Our starting design was a 92-residue minibinder, modelled with its third β-strand lying along a strand of the target. That target was UPF0102 protein ENN72_02145 from a Bacillota bacterium, or possibly one domain of it.

Target sequence: MSSNREIGAHAENKAAEYLKQKGYHILEQNFRTPLGEIDIIAKNKRDIVFCEVKYRKGVKAPSLEMINKDKQKKIIKAAYAYIKKNEHKWKKPYDFRFDALGLSDREVIHIEGAFYEC

Starting binder: SEIDFLAEELEDGLPELMERFGLSKEEAEKLVQKIFEEARKKNDRYSPDATVRISIDKHGNAIITFRFTDDDGITIIIIRPLTKAQIMKLLE

Co-folded model of the target and the binder:
């Protein structure tokens, strides 16, 4: 019997594989700070992307209502921490994007630009 | 009201798109082409056979949805929301 933690870890691994298959390079998984956490941090040529991952049984029609405002603020704070920690390593500037990934056994829903820094 | 059409059914949505954005027919066609081109810039993530749906709300914001099945039989749905400002920038 799988625990909720085991199901979440499985979903995050599936999300990372999906992103790799779509040309992203995975930078971090489970990046945690005192102010918030980010499930997956990935990059492509132009963007560093901060992803929230959800596992969903019986995935329904696509929805823009993925992440509540309080969670968005925590993700943004964690993204700032990641950027400050790592920006000295980057050879060029990156744009930043916040995405949401919803996964089930047969479906991947990927919202590019699910929210913005306010 | 909301405009909702499949990309291959452009003629069905074109008159309302023209009215909603105050565009000539040529400008509306260019807008749809630019949205489609923007979506296709990331070809590695989309199947050539993807169904593309464009939904535009009364405020001019769009939701572009790409739906296809990958080689493993998994349905991939990519949603790209665009604000009116981002859409108008595509016409520049």
């Amino acid at each position: 019997m799988s625990s909720n933690r085991e199901i979440g870890a499985h979903a995050e691994n599936k999300a990372a594989e999906y992103l790799k298959q779509k040309g992203y390079h995975i930078l971090e998984q489970n990046f945690r700070t005192p102010l918030g956490e980010i499930d997956i941090i990935a990059k492509n040529k132009r963007d560093i992307v901060f992803c929230e991952v959800k596992y969903r049984k019986g995935v329904k029609a696509p929805s823009l209502e993925m992440i509540n405002k309080d969670k968005q603020k925590k993700i943004i704070k964690a993204a700032y921490a990641y950027i400050k920690k790592n920006e000295h390593k980057w050879k060029k500037p990156y744009d930043f994007r916040f995405d949401a990934l919803g996964l089930s056994d047969r479906e991947v829903i990927h919202i590019e630009g699910a929210f913005y820094e306010c | 009201s909301e405009i909702d059409f499949l990309a291959e059914e452009l003629e069905d949505g074109l008159p309302e798109l023209m009215e909603r954005f105050g565009l000539s027919k040529e400008e509306a066609e260019k807008l749809v082409q630019k949205i489609f081109e923007e979506a296709r810039k990331k070809n590695d993530r989309y199947s050539p056979d993807a169904t593309v749906r464009i939904s535009i709300d009364k405020h001019g914001n769009a939701i572009i949805t790409f739906r296809f099945t990958d080689d493993d039989g998994i349905t991939i749905i990519i949603i790209r929301p665009l604000t009116k400002a981002q859409i108008m920038k595509l016409l520049e």

Binder Thr75, Ile77 and Ile79 made backbone hydrogen bonds along the target from Arg106 to Glu112. Binder Ile74 rested against target Arg106 and Glu107, Ile76 against target Tyr18 and Val108, and Ile78 against target Glu112. From a loop, binder Arg45 formed a salt bridge to that same glutamate.

Every structure and every change in binding here was computed, not measured in a laboratory. Each candidate was built from the best design so far, the reference, and compared with it.

## Candidate 1

Relative to the starting design, Arg45→Ala + Ile74→Met + Ile76→Leu + Pro81→Ala made the predicted interaction far weaker. The complex could no longer be placed reliably. Alanine could not supply Arg45's salt bridge, and the other substitutions reshaped side chains that had touched the target, but no single one could be blamed.

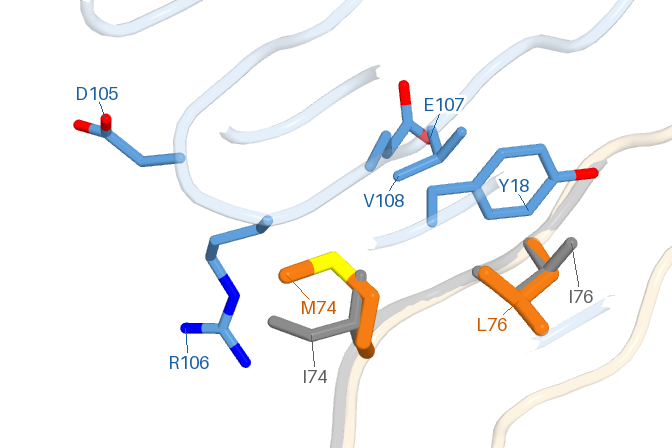
Ile74→Met and Ile76→Leu near target Tyr18, Arg106, Glu107 and Val108, with old side chains in gray, new ones in orange and target residues in blue. Dashes in these pictures mark polar contacts in a single prediction; the discussion ignores those that don't recur across predictions.

## Candidate 2

When Phe5→Leu was applied, predicted binding went up, and this became the reference. Neither side chain kept steady contact with the target from this loop. Some contacts elsewhere even disappeared, including binder Arg45 against target Lys22, so the interface did not explain the gain.

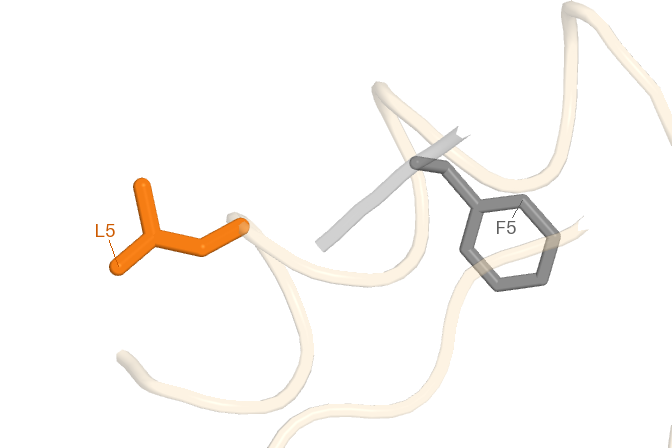
Phe5→Leu, with the old binder laid onto the new pose and no target residue close enough to draw.

## Candidate 3

For Phe68→Tyr + Thr75→Arg, binding was expected to be far weaker than the reference's. Binder Phe68 had grazed target Lys22, while tyrosine found no steady partner. Arg75 gained a salt bridge to target Glu107, but the pose changed: its backbone now paired with target Val108 and His110 instead of Arg106 and Val108. The strand had apparently slipped out of register, which one attractive charge pair may not have repaid.

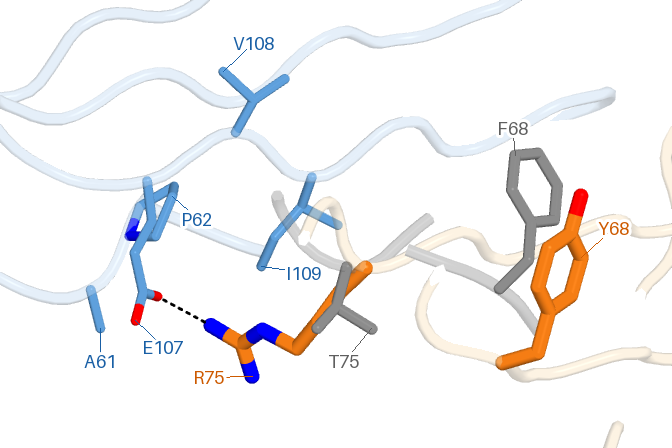
Thr75→Arg and Phe68→Tyr, with the old binder laid onto the new pose and target Glu107, Val108 and Ile109 among the residues drawn.

## Candidate 4

The Val32→Lys + Tyr46→Lys + Ala50→Met + Ile78→Thr variant showed essentially unchanged predicted binding, and the reference stayed. Binder positions 32 and 50 were off the interface, and Thr78 touched target Glu112 as isoleucine had. That glutamate lost its bonds to binder Tyr46 and Arg80, gained a salt bridge to binder Lys42 and came near the like-charged binder Glu38. Gains and losses may have cancelled.

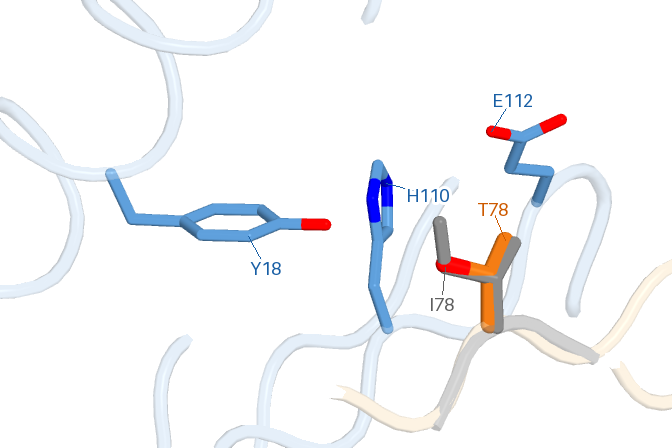
Ile78→Thr beside target Tyr18, His110 and Glu112.

## Candidate 5

Relative to the reference, Glu2→Leu + Asp4→Gly + Val32→Lys + Tyr46→Lys made the predicted interaction stronger, and all four were carried forward. None of the new residues steadily touched the target. Binder Tyr46 and Arg80 again gave up their bonds to target Glu112, while Lys42, on the binder's second helix, gained a salt bridge to it and a backbone hydrogen bond to target Lys22. That rearrangement may have helped, though no single substitution could take the credit.

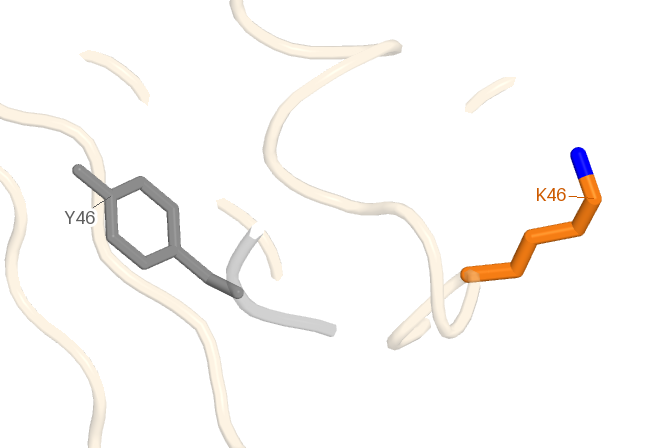
Tyr46→Lys, with the old binder laid onto the new pose and no target residue within drawing range.

## Candidate 6

With Ile78→Thr applied alone, predicted binding went down. Threonine still lay against target Glu112, but it is smaller and more polar than isoleucine and perhaps covered that surface less well. Its companions in candidate 4 may have masked this cost.

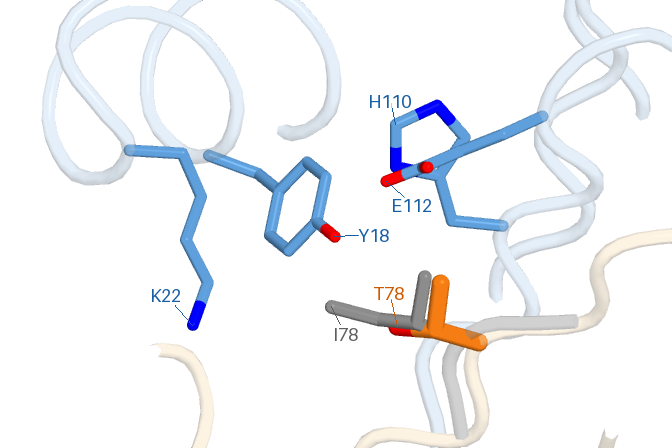
Ile78→Thr with target Tyr18, Lys22, His110 and Glu112.

## Candidate 7

For Ile78→Glu, we would have to expect far weaker binding than the reference's. The glutamate gained a hydrogen bond to target Tyr18 and a salt bridge to target Lys22, but put its negative charge beside target Glu112. Meanwhile, Lys22 lost its salt bridge to binder Asp44 and its hydrogen bond to binder Lys42. The newcomer seemed to compete with existing partners while adding repulsion.

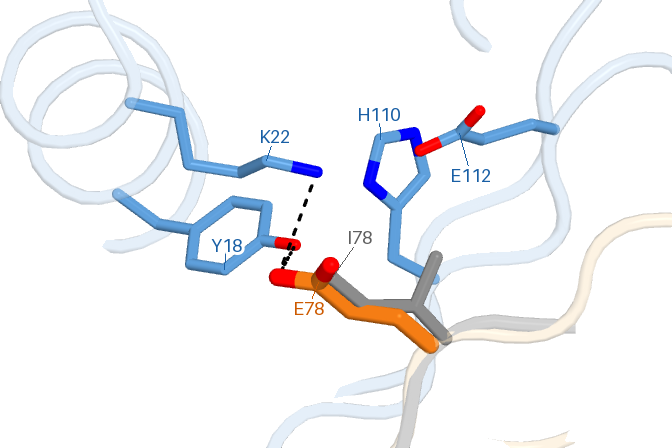
Ile78→Glu among target Tyr18, Lys22, His110 and Glu112.

## Candidate 8

The Ala7→Val + Glu37→Lys variant showed about the same modelled binding, and was not kept. Neither the binder's loop position 7 nor its helix position 37 held the target before or after, consistent with even a charge reversal making little difference.

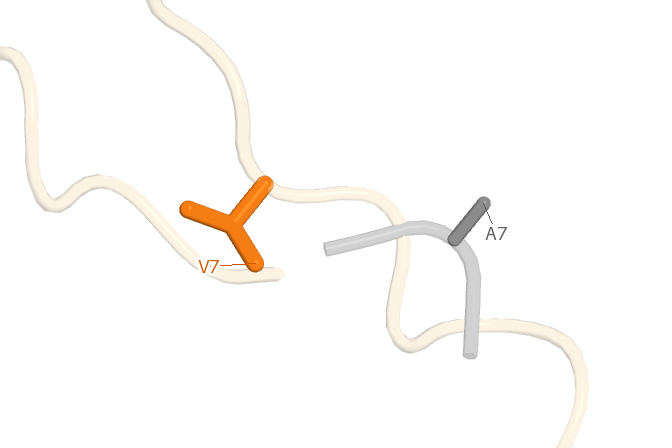
Ala7→Val, with the old binder laid onto the new pose and no target residue near enough to show.

## Candidate 9

Against the reference, Phe68→Leu + Ile74→Leu + Ile77→Thr + Ile78→Pro made the predicted interaction far weaker. No dependable binding pose emerged. All four original residues had touched the target, with binder Ile77 pairing to target Val108 and His110. Proline lacks a backbone NH and tends to distort strands, making it a plausible culprit, though it was never tested alone.

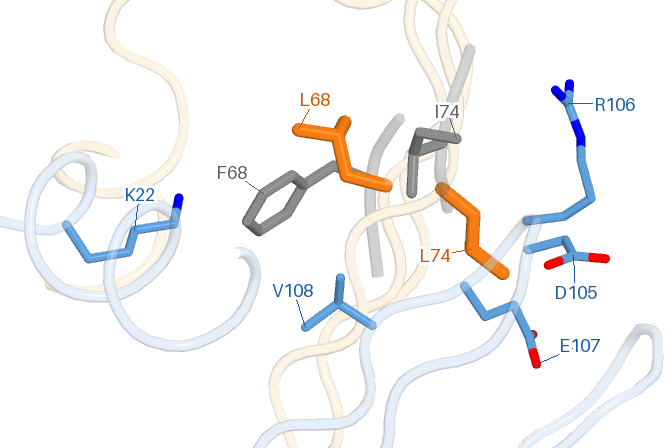
Ile74→Leu and Phe68→Leu, with the variant laid onto the earlier design's pose near target Lys22, Arg106 and Glu107.

## Candidate 10

Once Thr75→Asp + Pro81→Gln was applied, computed binding fell. Asp75 kept the backbone pairing but set a negative charge next to target Glu107. Gln81 traded proline's contact with target Ile111 for a backbone hydrogen bond to target Tyr116. Either the repulsion or the lost nonpolar contact could have been responsible.

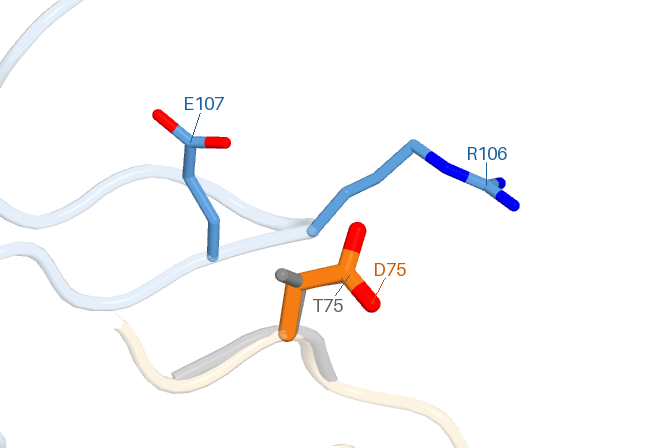
Thr75→Asp beside target Arg106 and Glu107.

## Candidate 11

For Phe68→Gln + Gly73→Met + Ile77→Val + Ile79→Met, expected binding was far below the reference's. The binder's position on the target became uncertain. Previously, Phe68 had touched target Lys22, Gly73 had hydrogen-bonded to target Arg106, and the isoleucines had covered target Ile109 and Ile111. Disturbing so much of the binding edge at once was probably too much.

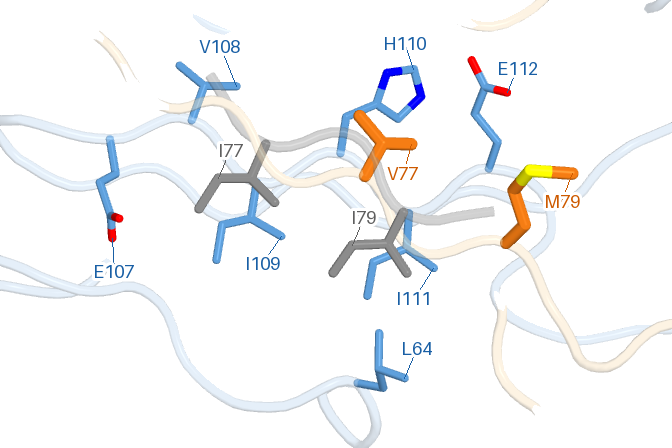
Ile79→Met and Ile77→Val, with the variant laid onto the earlier design's pose along target Glu107 to Glu112.

## Candidate 12

The Ile78→Leu variant showed reduced predicted binding. Leucine reached target His110 as well as Glu112, and binder Arg80 regained its salt bridge to Glu112, but binder Asp44 lost its own to target Lys22. Since leucine matches isoleucine in size and greasiness, shape presumably mattered: isoleucine branches close to the backbone, which suits a strand. Threonine shares that branching, so this site seemed to need nonpolar bulk too.

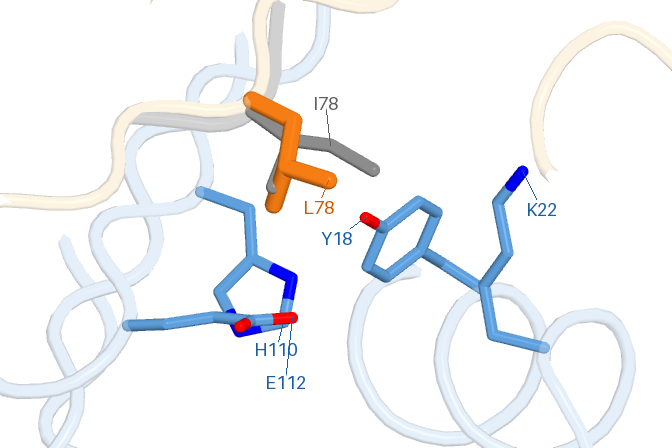
Ile78→Leu near target Tyr18, Lys22, His110 and Glu112.

## Candidate 13

Compared with the reference, Ile74→Gln weakened the predicted interaction. Glutamine kept the contacts with target Arg106 and Glu107 and added one with target Val108. Touching more was evidently not enough, and a flexible polar side chain may have supported the start of the strand less well than isoleucine.

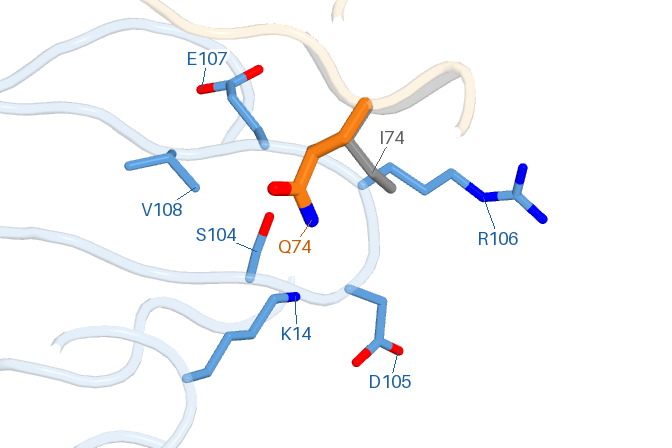
Ile74→Gln with target Arg106, Glu107, Val108 and their neighbours.

## Candidate 14

When Phe68→Leu + Ile78→Leu was applied, predicted binding dropped. On the binder's second strand, Leu68 only brushed target Lys22, where the aromatic ring had rested against it. Leu78 behaved as before, and the salt bridge from binder Asp44 to target Lys22 vanished again. Because Ile78→Leu was unfavorable alone, the share owed to position 68 remained unclear.

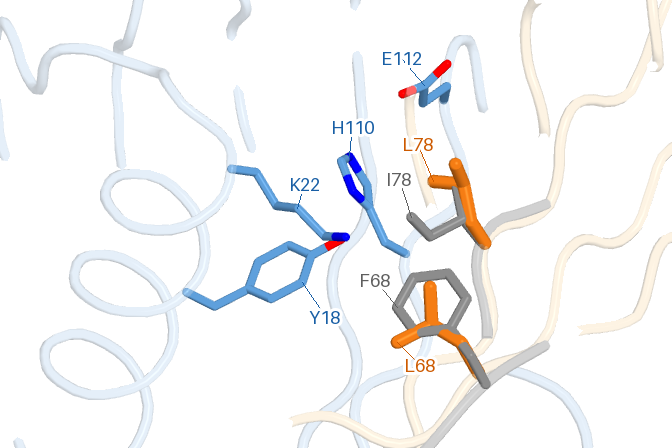
Ile78→Leu and Phe68→Leu, with target Tyr18, Lys22, His110 and Glu112.

## Candidate 15

For Leu6→Asn + Arg80→Ile, binding was expected to be stronger than the reference's, and this candidate took its place. Binder position 6 stayed off the interface. Arg80 had been leaning on target Glu112 without a salt bridge, and isoleucine preserved that contact. A strand-favoring residue may have steadied the binding edge, but the two substitutions were not separated.

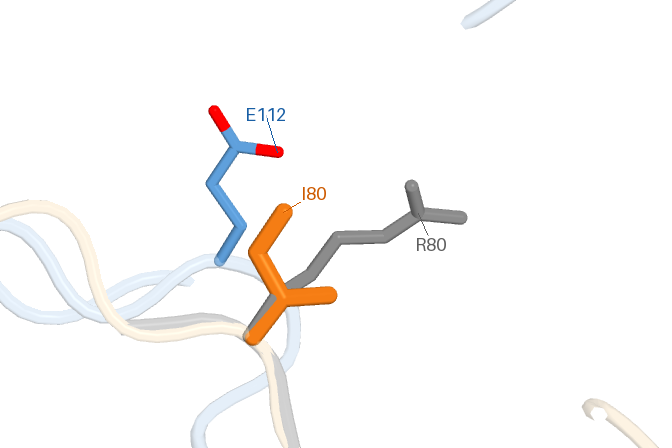
Arg80→Ile next to target Glu112.

## Candidate 16

The Lys42→Met variant showed weaker modelled binding. Methionine, similar in length but uncharged, kept the backbone hydrogen bond to target Lys22 and lost the salt bridge to target Glu112. Binder Asp44 also let go of Lys22, suggesting that the positive charge supported a small network of charge pairs.

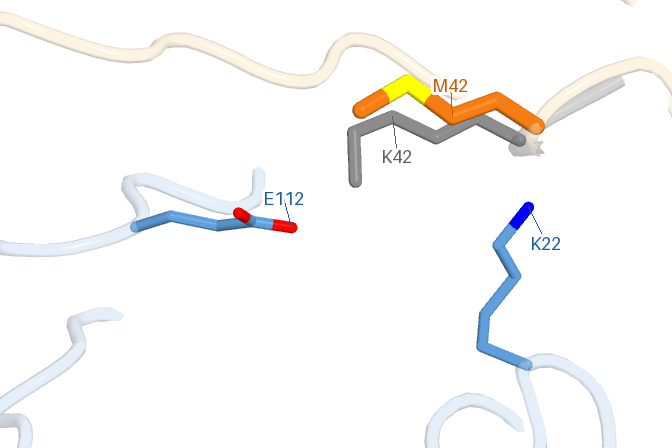
Lys42→Met with target Lys22 and Glu112.

## Candidate 17

Relative to the reference, Ile3→Ala + Gln86→Ser made the predicted interaction weaker. Neither binder position had a steady target partner before or after. Elsewhere, binder His59 gained a hydrogen bond to target Glu65, and binder Lys89 approached the like-charged target Arg46. These indirect shifts offered no clear explanation.

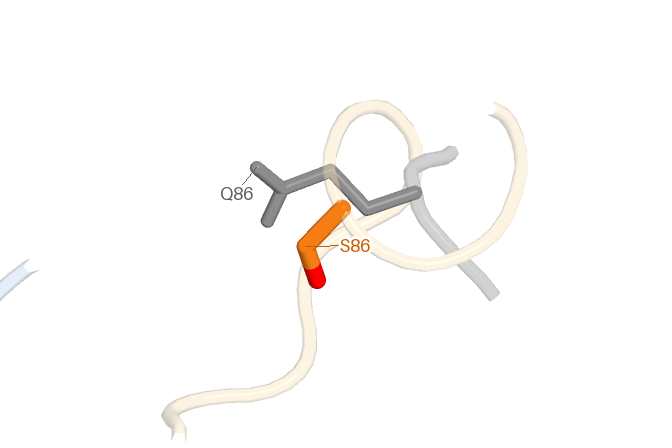
Gln86→Ser, with no target residue close enough to draw.

## Candidate 18

With Arg53→Lys + Ile77→Val + Ile79→Leu + Pro81→Ile applied, predicted binding declined. Binder position 53 stayed clear of the target. Val77 and Leu79 retained the backbone pairing and the contacts with target Ile109 and Ile111, while Ile81 added backbone hydrogen bonds to target Glu112 and Tyr116. The contacts alone did not account for the decline, although subtly poorer side-chain fit was possible.

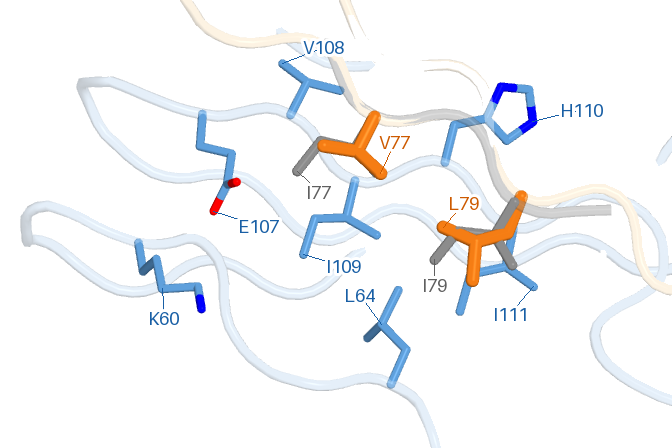
Ile77→Val and Ile79→Leu facing the target strand from Glu107 to Ile111.

## Candidate 19

For Lys42→Phe + Pro81→Met, expected binding was far weaker than the reference's. Phe42 lay against target Lys22 but lost both the hydrogen bond to it and the salt bridge to target Glu112, and binder Asp44 lost its salt bridge too. Met81 still touched target Ile111 and added a backbone bond to Glu112. As with Lys42→Met, losing the charge probably hurt, though position 81 may have contributed.

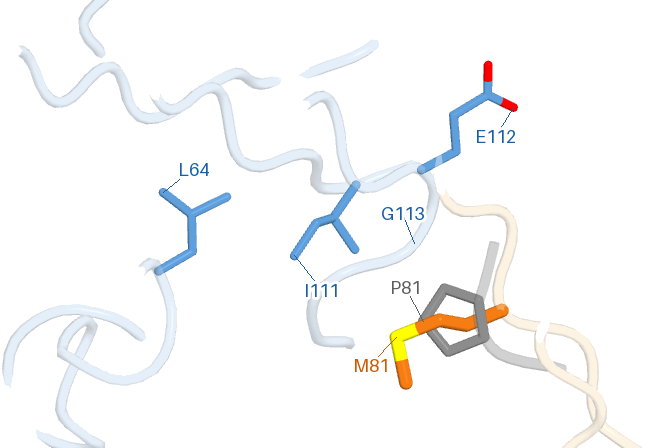
Pro81→Met near target Leu64, Ile111, Glu112 and Gly113.

## What this target wants

The best design overall was candidate 15, predicted to bind far better than the start, with a confidently modelled interface. It carried Glu2→Leu + Asp4→Gly + Phe5→Leu + Leu6→Asn + Val32→Lys + Tyr46→Lys + Arg80→Ile, and of these only Ile80 steadily touched the target.

Final binder: SLIGLNAEELEDGLPELMERFGLSKEEAEKLKQKIFEEARKKNDRKSPDATVRISIDKHGNAIITFRFTDDDGITIIIIIPLTKAQIMKLLE

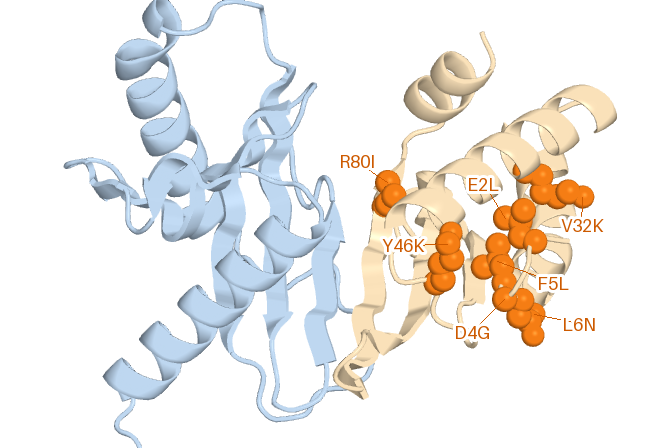
The final complex, with the target in pale blue, the binder in pale orange and side chains that differ from the start as orange spheres.

The predictions favored a binder strand held in register with target Arg106 to Glu112 through the backbone of positions 75, 77 and 79. Its side chains were mostly branched and nonpolar. Single substitutions supported isoleucine at binder positions 74 and 78, with 78 preferring it to threonine, glutamate and leucine alike. Evidence from grouped substitutions was looser, but favored keeping binder Ile76 against target Tyr18 and Val108, Ile77 against Ile109, Ile80 against Glu112, and Ile79 and Pro81 against Ile111, with an uncharged threonine at 75.

Beside the strand, the predictions favored complementary charges: binder Lys42 for target Glu112, and binder Asp44 for target Lys22, with binder Phe68 alongside. They argued against acidic side chains next to target Glu107 or Glu112, removing the charge at binder position 42, and probably proline in mid-strand. Above all, they gave little reason to chase a new contact at the cost of the strand's register or the charge pairs already in place.